The target is a bacterial YdhG-like domain-containing protein.

Target sequence: MASSKAKTVDEYLAELPEERRAVMSAVRQLVNRHLPAGYVETMNWGMVCWEIPLSRYPNTYNKQPLSYVALAAQKQYYALYLTTCHENSAQDVVLRNAYADAGKRLDMGKSCLRFKSLDDLLPDVIGGVIASTPVDAYIAHYEASRARK

Starting minibinder sequence: NKSKKYSIEAIQYSIKMENLLDLLDDDFNVKDYEVDLDENKDFDLDEKMQGKSAAELSPKEAIELVENFIDKLATEEDKKKWQKVLDKLKKKQ

Structures and binding changes alike are a model's predictions for each variant, not measurements.

Round 1. The mutant carries isoleucine 15 to arginine, aspartate 44 to glycine and lysine 52 to glycine; predicted binding is greatly diminished. In the starting design, our first reference, binder Ile15 sits on the first helix against target Met47 and Tyr81. Binder loop residue Asp44 touches target Tyr61 and Asn62, while Lys52 only grazes target Trp45. The variant cannot be placed reliably, so its contacts are unknown, though a charge at a nonpolar contact is a plausible problem. The reference stays.

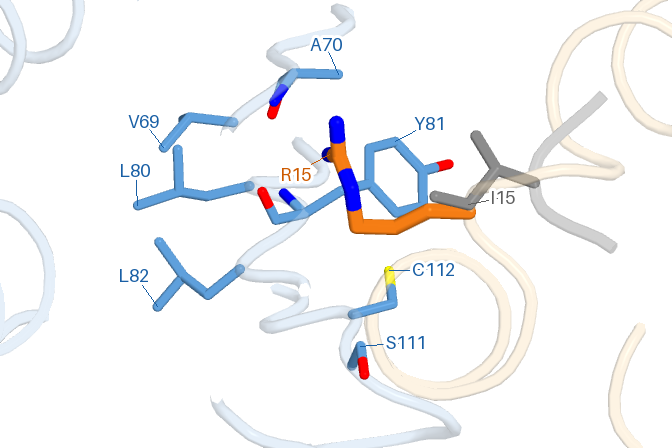
Isoleucine 15 to arginine, overlaid on the reference pose, with the old side chain gray, the new one orange and target residues, including Ala70, Tyr81 and Ser111, blue. Dashes in these pictures mark polar contacts in a single prediction; the discussion ignores those that don't recur across predictions.

Round 2. Aspartate 22 to lysine and glutamate 34 to alanine on the binder: predicted binding is down against the reference. On the helix, Asp22 makes backbone-mediated hydrogen bonds with target Lys75, whereas Lys22 touches only target Gln74. Loop position 34 trades a salt bridge to target Arg114 for contact with target Lys110, and the binder shifts. Removing acids beside basic target residues probably weakens the attraction. Neither substitution is kept.

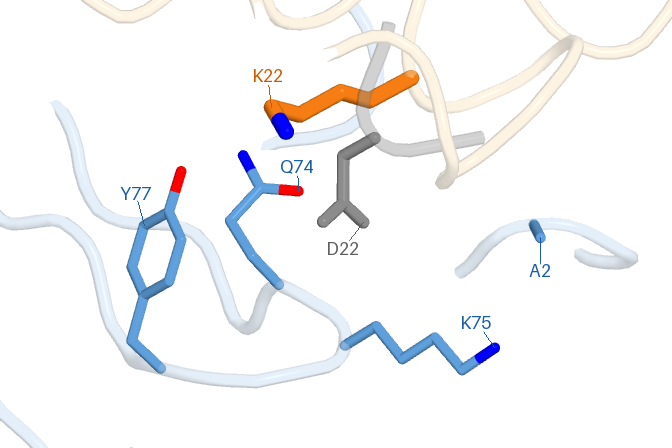
Aspartate 22 to lysine, with target Ala2, Gln74, Lys75 and Tyr77.

Round 3. When introduced into this binder, glutamine 12 to glutamate and glutamate 34 to aspartate improve predicted binding. Helix residue Gln12 hydrogen-bonds to the backbone of target Ser67; Glu12 bonds instead to target Tyr61, whose hydroxyl is a good partner for a carboxylate. Asp34, though shorter, keeps the salt bridge to target Arg114. Either substitution could be responsible, and both enter the reference.

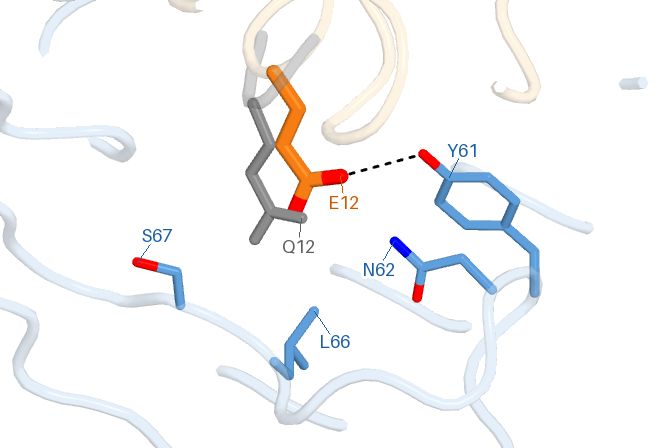
Glutamine 12 to glutamate, with target Tyr61, Asn62, Leu66 and Ser67.

Round 4. For the variant with glutamate 9 to proline and valine 30 to proline, we'd expect binding to be stronger than the reference's. Pro9 still rests against target Tyr61 but gives up salt bridges to target Arg146 and Lys149. Pro30 meets target Tyr77 and Arg114 as valine does, and binder Glu12 gains a hydrogen bond to the backbone of target Ser67. Proline restricts the backbone, which may help preorganize the start of the helix or the loop. Both prolines carry forward.

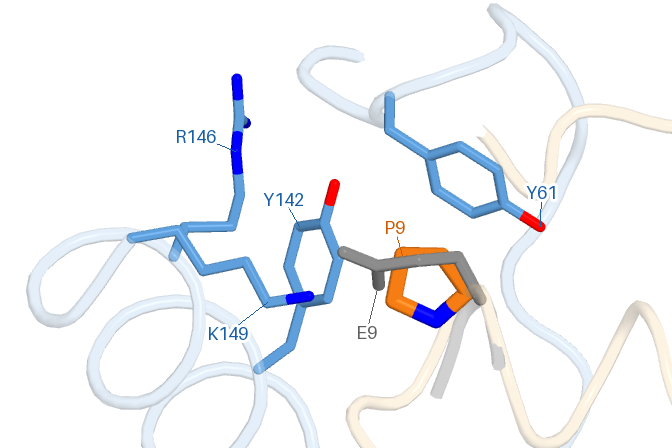
Glutamate 9 to proline, with target Tyr61, Tyr142, Arg146 and Lys149.

Round 5. With isoleucine 8 to valine and serine 14 to arginine, the binder is predicted to bind as before. Ile8 lies against Tyr138, His141 and Tyr142 on a target helix; the smaller Val8 keeps a nonpolar contact through target Leu66 and Tyr142. Further along the binder helix, Arg14 reaches target Lys110 where serine has no steady partner, but binder Tyr6 and Val35 lose their contacts with that lysine. Gains and losses may cancel, and the reference is unchanged.

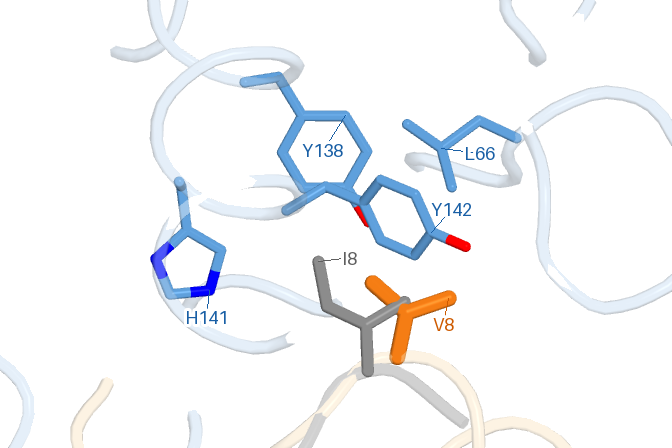
Isoleucine 8 to valine, with target Leu66, Tyr138, His141 and Tyr142.

Round 6. Benchmarked against the reference, the variant with lysine 16 to valine, leucine 23 to tyrosine and aspartate 25 to glutamate ranks higher for predicted binding. On the helix, Val16 loses a backbone hydrogen bond to target Trp45 but still touches it, offering a compact nonpolar surface. The larger Tyr23 adds target Ala2 to leucine's contacts with target Ser3 and Lys75. In the following loop, Glu25 hydrogen-bonds through its backbone to target Lys75, which Asp25 hardly reaches. The contributions cannot be separated, and all three join the reference.

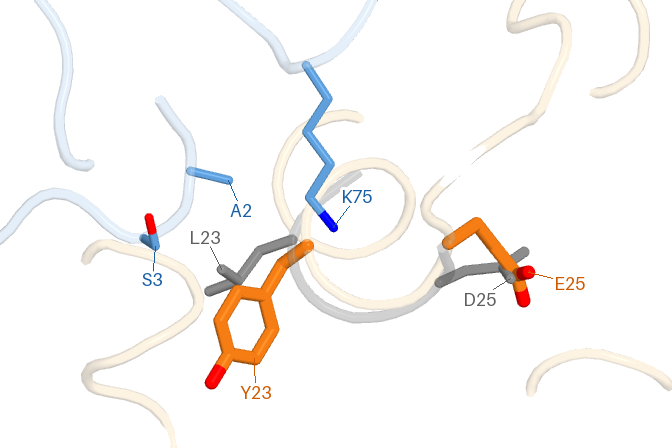
Leucine 23 to tyrosine and aspartate 25 to glutamate, with target Ala2, Ser3 and Lys75.

Round 7. The mutant carries isoleucine 15 to methionine and lysine 31 to asparagine; predicted binding is preserved. Met15 keeps target Met47 and Tyr81 while exchanging target Trp45 for Ala70, suggesting that this patch accepts another hydrophobic shape. In the loop, Asn31 hydrogen-bonds to target Asp107, which Lys31 simply leans against. The reference stays.

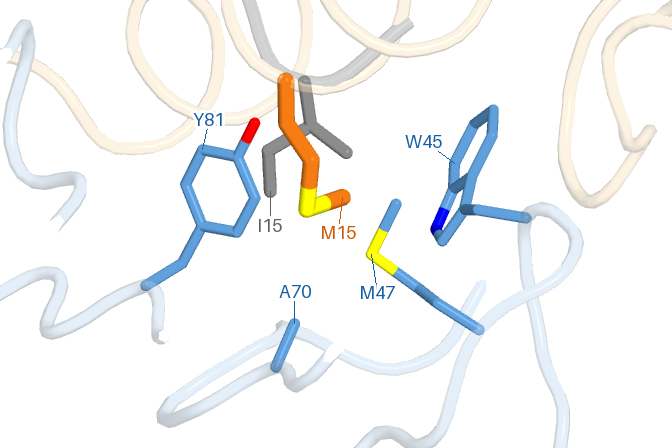
Isoleucine 15 to methionine, with target Trp45, Met47, Ala70 and Tyr81.

Round 8. Proline 30 to valine, aspartate 44 to glutamate and alanine 54 to methionine on the binder: computed binding is flat against the reference. All three sit in loops. Val30 keeps proline's partners, and Met54 adds target Trp45 while retaining the backbone bond to target Ala2. Glu44 stays on target Tyr61 but loses the salt bridges to target Arg146 and Lys149, so these are perhaps dispensable or compensated for. Nothing carries forward.

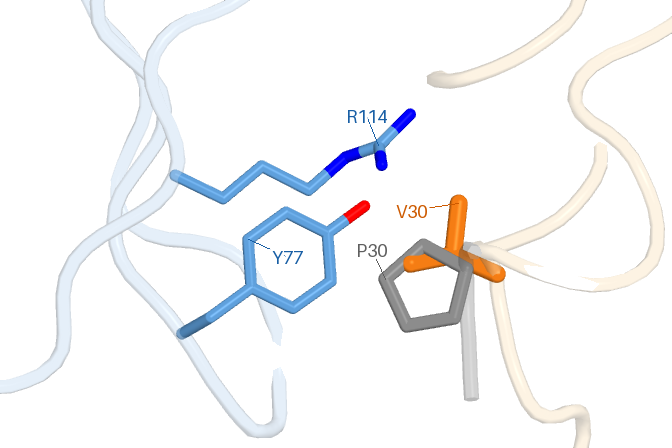
Proline 30 to valine, with target Tyr77 and Arg114.

Round 9. When introduced into this binder, proline 30 to valine and lysine 31 to histidine have no appreciable effect on predicted binding. Val30 again lies against target Tyr77 and Arg114, and His31 adds a hydrogen bond to the existing contact with target Asp107. This loop appears tolerant of side chains that keep the same partners. The reference retains Pro30 and Lys31.

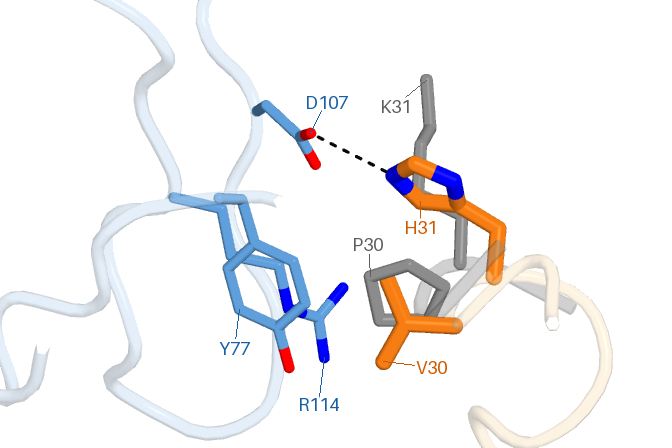
Proline 30 to valine and lysine 31 to histidine, with target Tyr77, Asp107 and Arg114.

Round 10. For the variant with lysine 2 to arginine, proline 9 to lysine and isoleucine 15 to asparagine, we'd expect far weaker binding than the reference's. Near the binder's N-terminus, Arg2 leaves target Arg148, and Tyr6 loses target His86 and Glu87. Lys9 still touches target Tyr61 but brings positive charge toward a basic region. Asn15 keeps target Tyr81 and loses target Trp45 and Met47. A polar amide probably suits that patch poorly, in line with the arginine and methionine variants, though the other substitutions may share the cost. All are dropped.

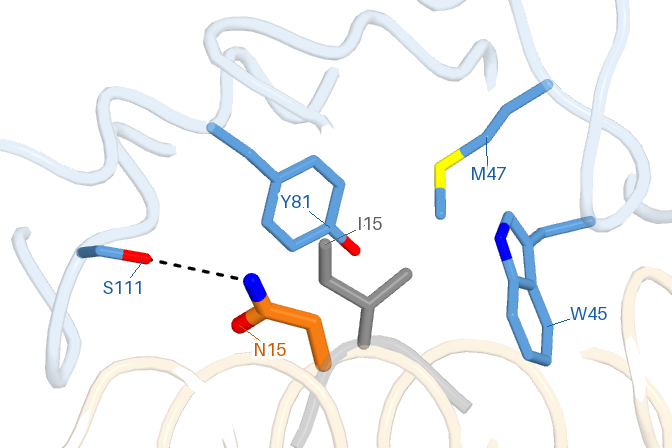
Isoleucine 15 to asparagine, with target Trp45, Met47, Tyr81 and Ser111.

Round 11. With asparagine 1 to glycine and glutamate 12 to glycine, the binder is predicted to bind far less readily. In the reference, Glu12 touches target Trp45 and hydrogen-bonds to target Tyr61 and Ser67; Gly12 merely brushes that tyrosine. Gly1 also loses Asn1's hold on target His86. Removing the polar network is a likely cause, and glycine may loosen the helix too. The reference stays.

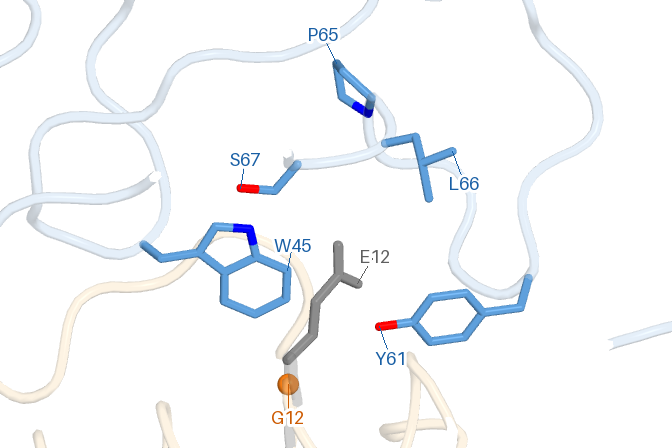
Glutamate 12 to glycine, with target Trp45, Tyr61 and Ser67.

Round 12. Benchmarked against the reference, the variant with glutamate 12 to leucine, valine 16 to phenylalanine and serine 53 to threonine ranks far lower for predicted binding. No dependable arrangement of the complex emerges, so explanations are tentative. Leucine cannot make Glu12's side-chain hydrogen bonds, phenylalanine may crowd target Trp45 where valine fits, and threonine may disturb the bond from loop residue Ser53 to the backbone of target Ser4. None is kept.

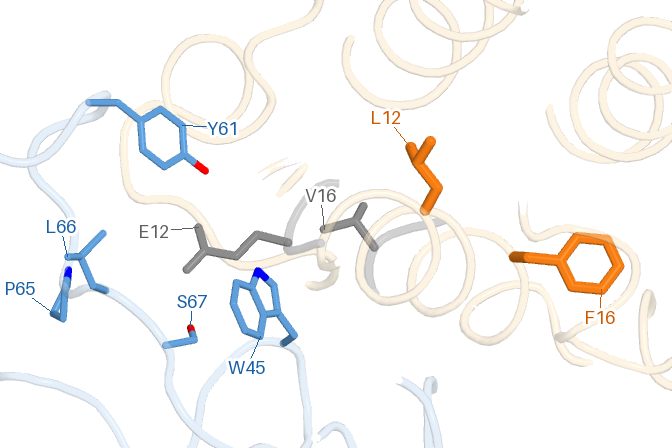
Glutamate 12 to leucine and valine 16 to phenylalanine, overlaid on the reference pose, with target Trp45, Tyr61 and Ser67.

Round 13. The mutant carries serine 7 to asparagine, glycine 51 to isoleucine and serine 53 to histidine; modelled binding is sharply diminished. Loop position 7 is marginal to the interface before and after. Gly51 makes backbone hydrogen bonds with target Asn44 and Trp45, which Ile51 loses, and His53 leans on target Trp45 instead of bonding to target Ser4. This binder loop probably needs small residues to lie close to the target. The variant is set aside.

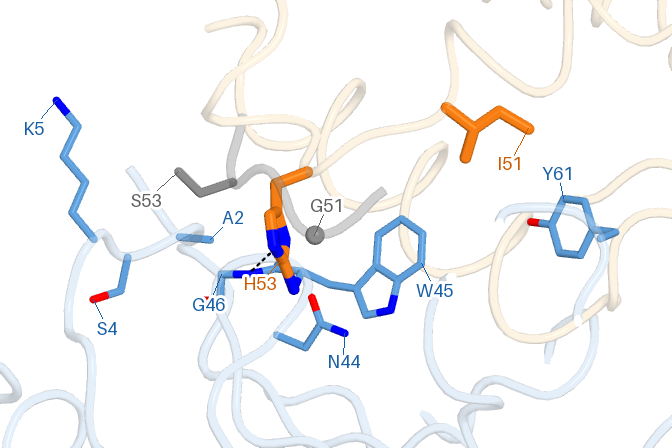
Serine 53 to histidine and glycine 51 to isoleucine, with target Ser4, Asn44, Trp45 and Tyr61.

Round 14. Glutamate 12 to isoleucine and aspartate 22 to valine on the binder: predicted binding is far down against the reference. The variant's placement is too uncertain to yield contacts. Both substitutions put nonpolar, beta-branched residues in the helix, which plausibly removes the side-chain bonds to target Tyr61 and Ser67, forfeits the attraction to target Lys75 and weakens the helix itself. The reference keeps both acids.

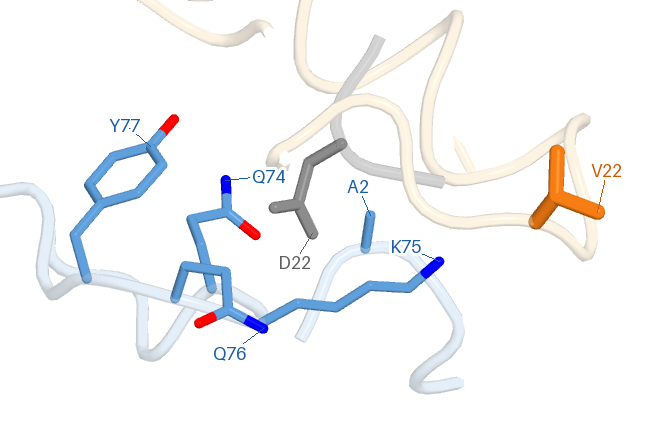
Aspartate 22 to valine, overlaid on the reference pose, with target Gln74, Lys75, Gln76 and Tyr77.

Round 15. When introduced into this binder, aspartate 22 to tryptophan and aspartate 44 to isoleucine impair predicted binding. Trp22 adds contact with target Met1 and Ala2 and a hydrogen bond to target Gln74, but loses aspartate's bond to the backbone of target Lys75. Ile44 has no steady partner, giving up target Tyr61, Arg146 and Lys149. The added bulk apparently does not repay the lost polar contacts, and neither substitution is kept.

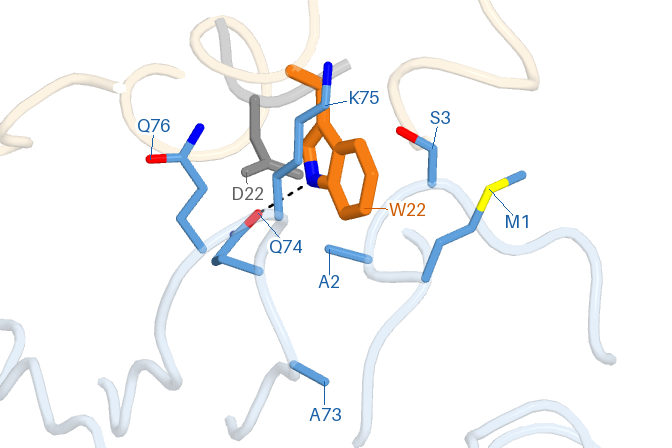
Aspartate 22 to tryptophan, with target Met1, Ala2, Gln74 and Lys75.

Round 16. For the variant with isoleucine 8 to phenylalanine and aspartate 22 to asparagine, we'd expect weaker binding than the reference's. Phe8 keeps target Tyr142 but exchanges target Tyr138 for Leu66. Asn22 hydrogen-bonds to target Tyr77 in place of the backbone of target Lys75, and binder Lys2 and Tyr6 lose target Arg148 and Glu87, respectively. The larger ring, the missing charge or both may be responsible. The reference stays.

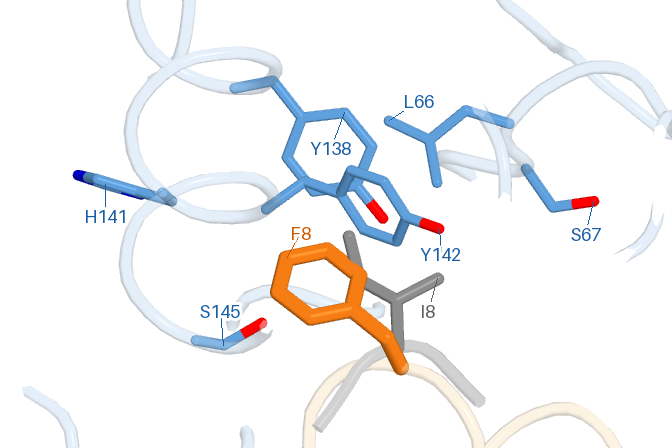
Isoleucine 8 to phenylalanine, with target Leu66, Tyr138 and Tyr142.

The best design is the reference set in round 6, predicted to bind far better than the start and with a confidently modelled interface. Its new residues are Pro9, Glu12, Val16, Tyr23, Glu25, Pro30 and Asp34.

Final sequence: NKSKKYSIPAIEYSIVMENLLDYLEDDFNPKDYDVDLDENKDFDLDEKMQGKSAAELSPKEAIELVENFIDKLATEEDKKKWQKVLDKLKKKQ

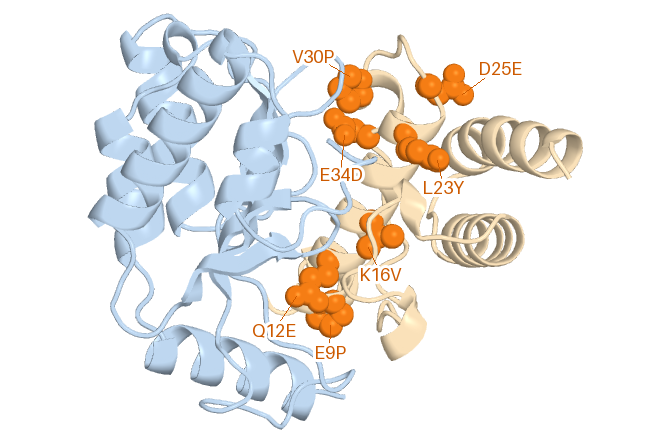
The whole final complex, with the target pale blue, the binder pale orange and side chains that differ from the start as orange spheres.

Because substitutions always come in groups, the preferences at single positions are inferred. On the binder's first helix, the predictions favor a hydrogen-bonding side chain at position 12, preferably glutamate, facing target Tyr61 and Ser67. They favor moderately sized nonpolar residues around it: isoleucine or valine at 8 against target Tyr142, proline at 9 against target Tyr61, isoleucine or methionine at 15 against target Met47 and Tyr81, and valine at 16 against target Trp45. Where the helix ends, binder Asp22, Tyr23 and Glu25 gather around target Lys75.

In the binder's loops, the predictions favor an acid at 34 for target Arg114 and small residues at 51 and 53 for close hydrogen bonding, while 30, 31 and 54 allow some variety. They disfavor glycine or nonpolar residues at 12, charged or polar residues at 15, replacement of Asp22, loss of the acid at 44, and bulky side chains at 51 and 53.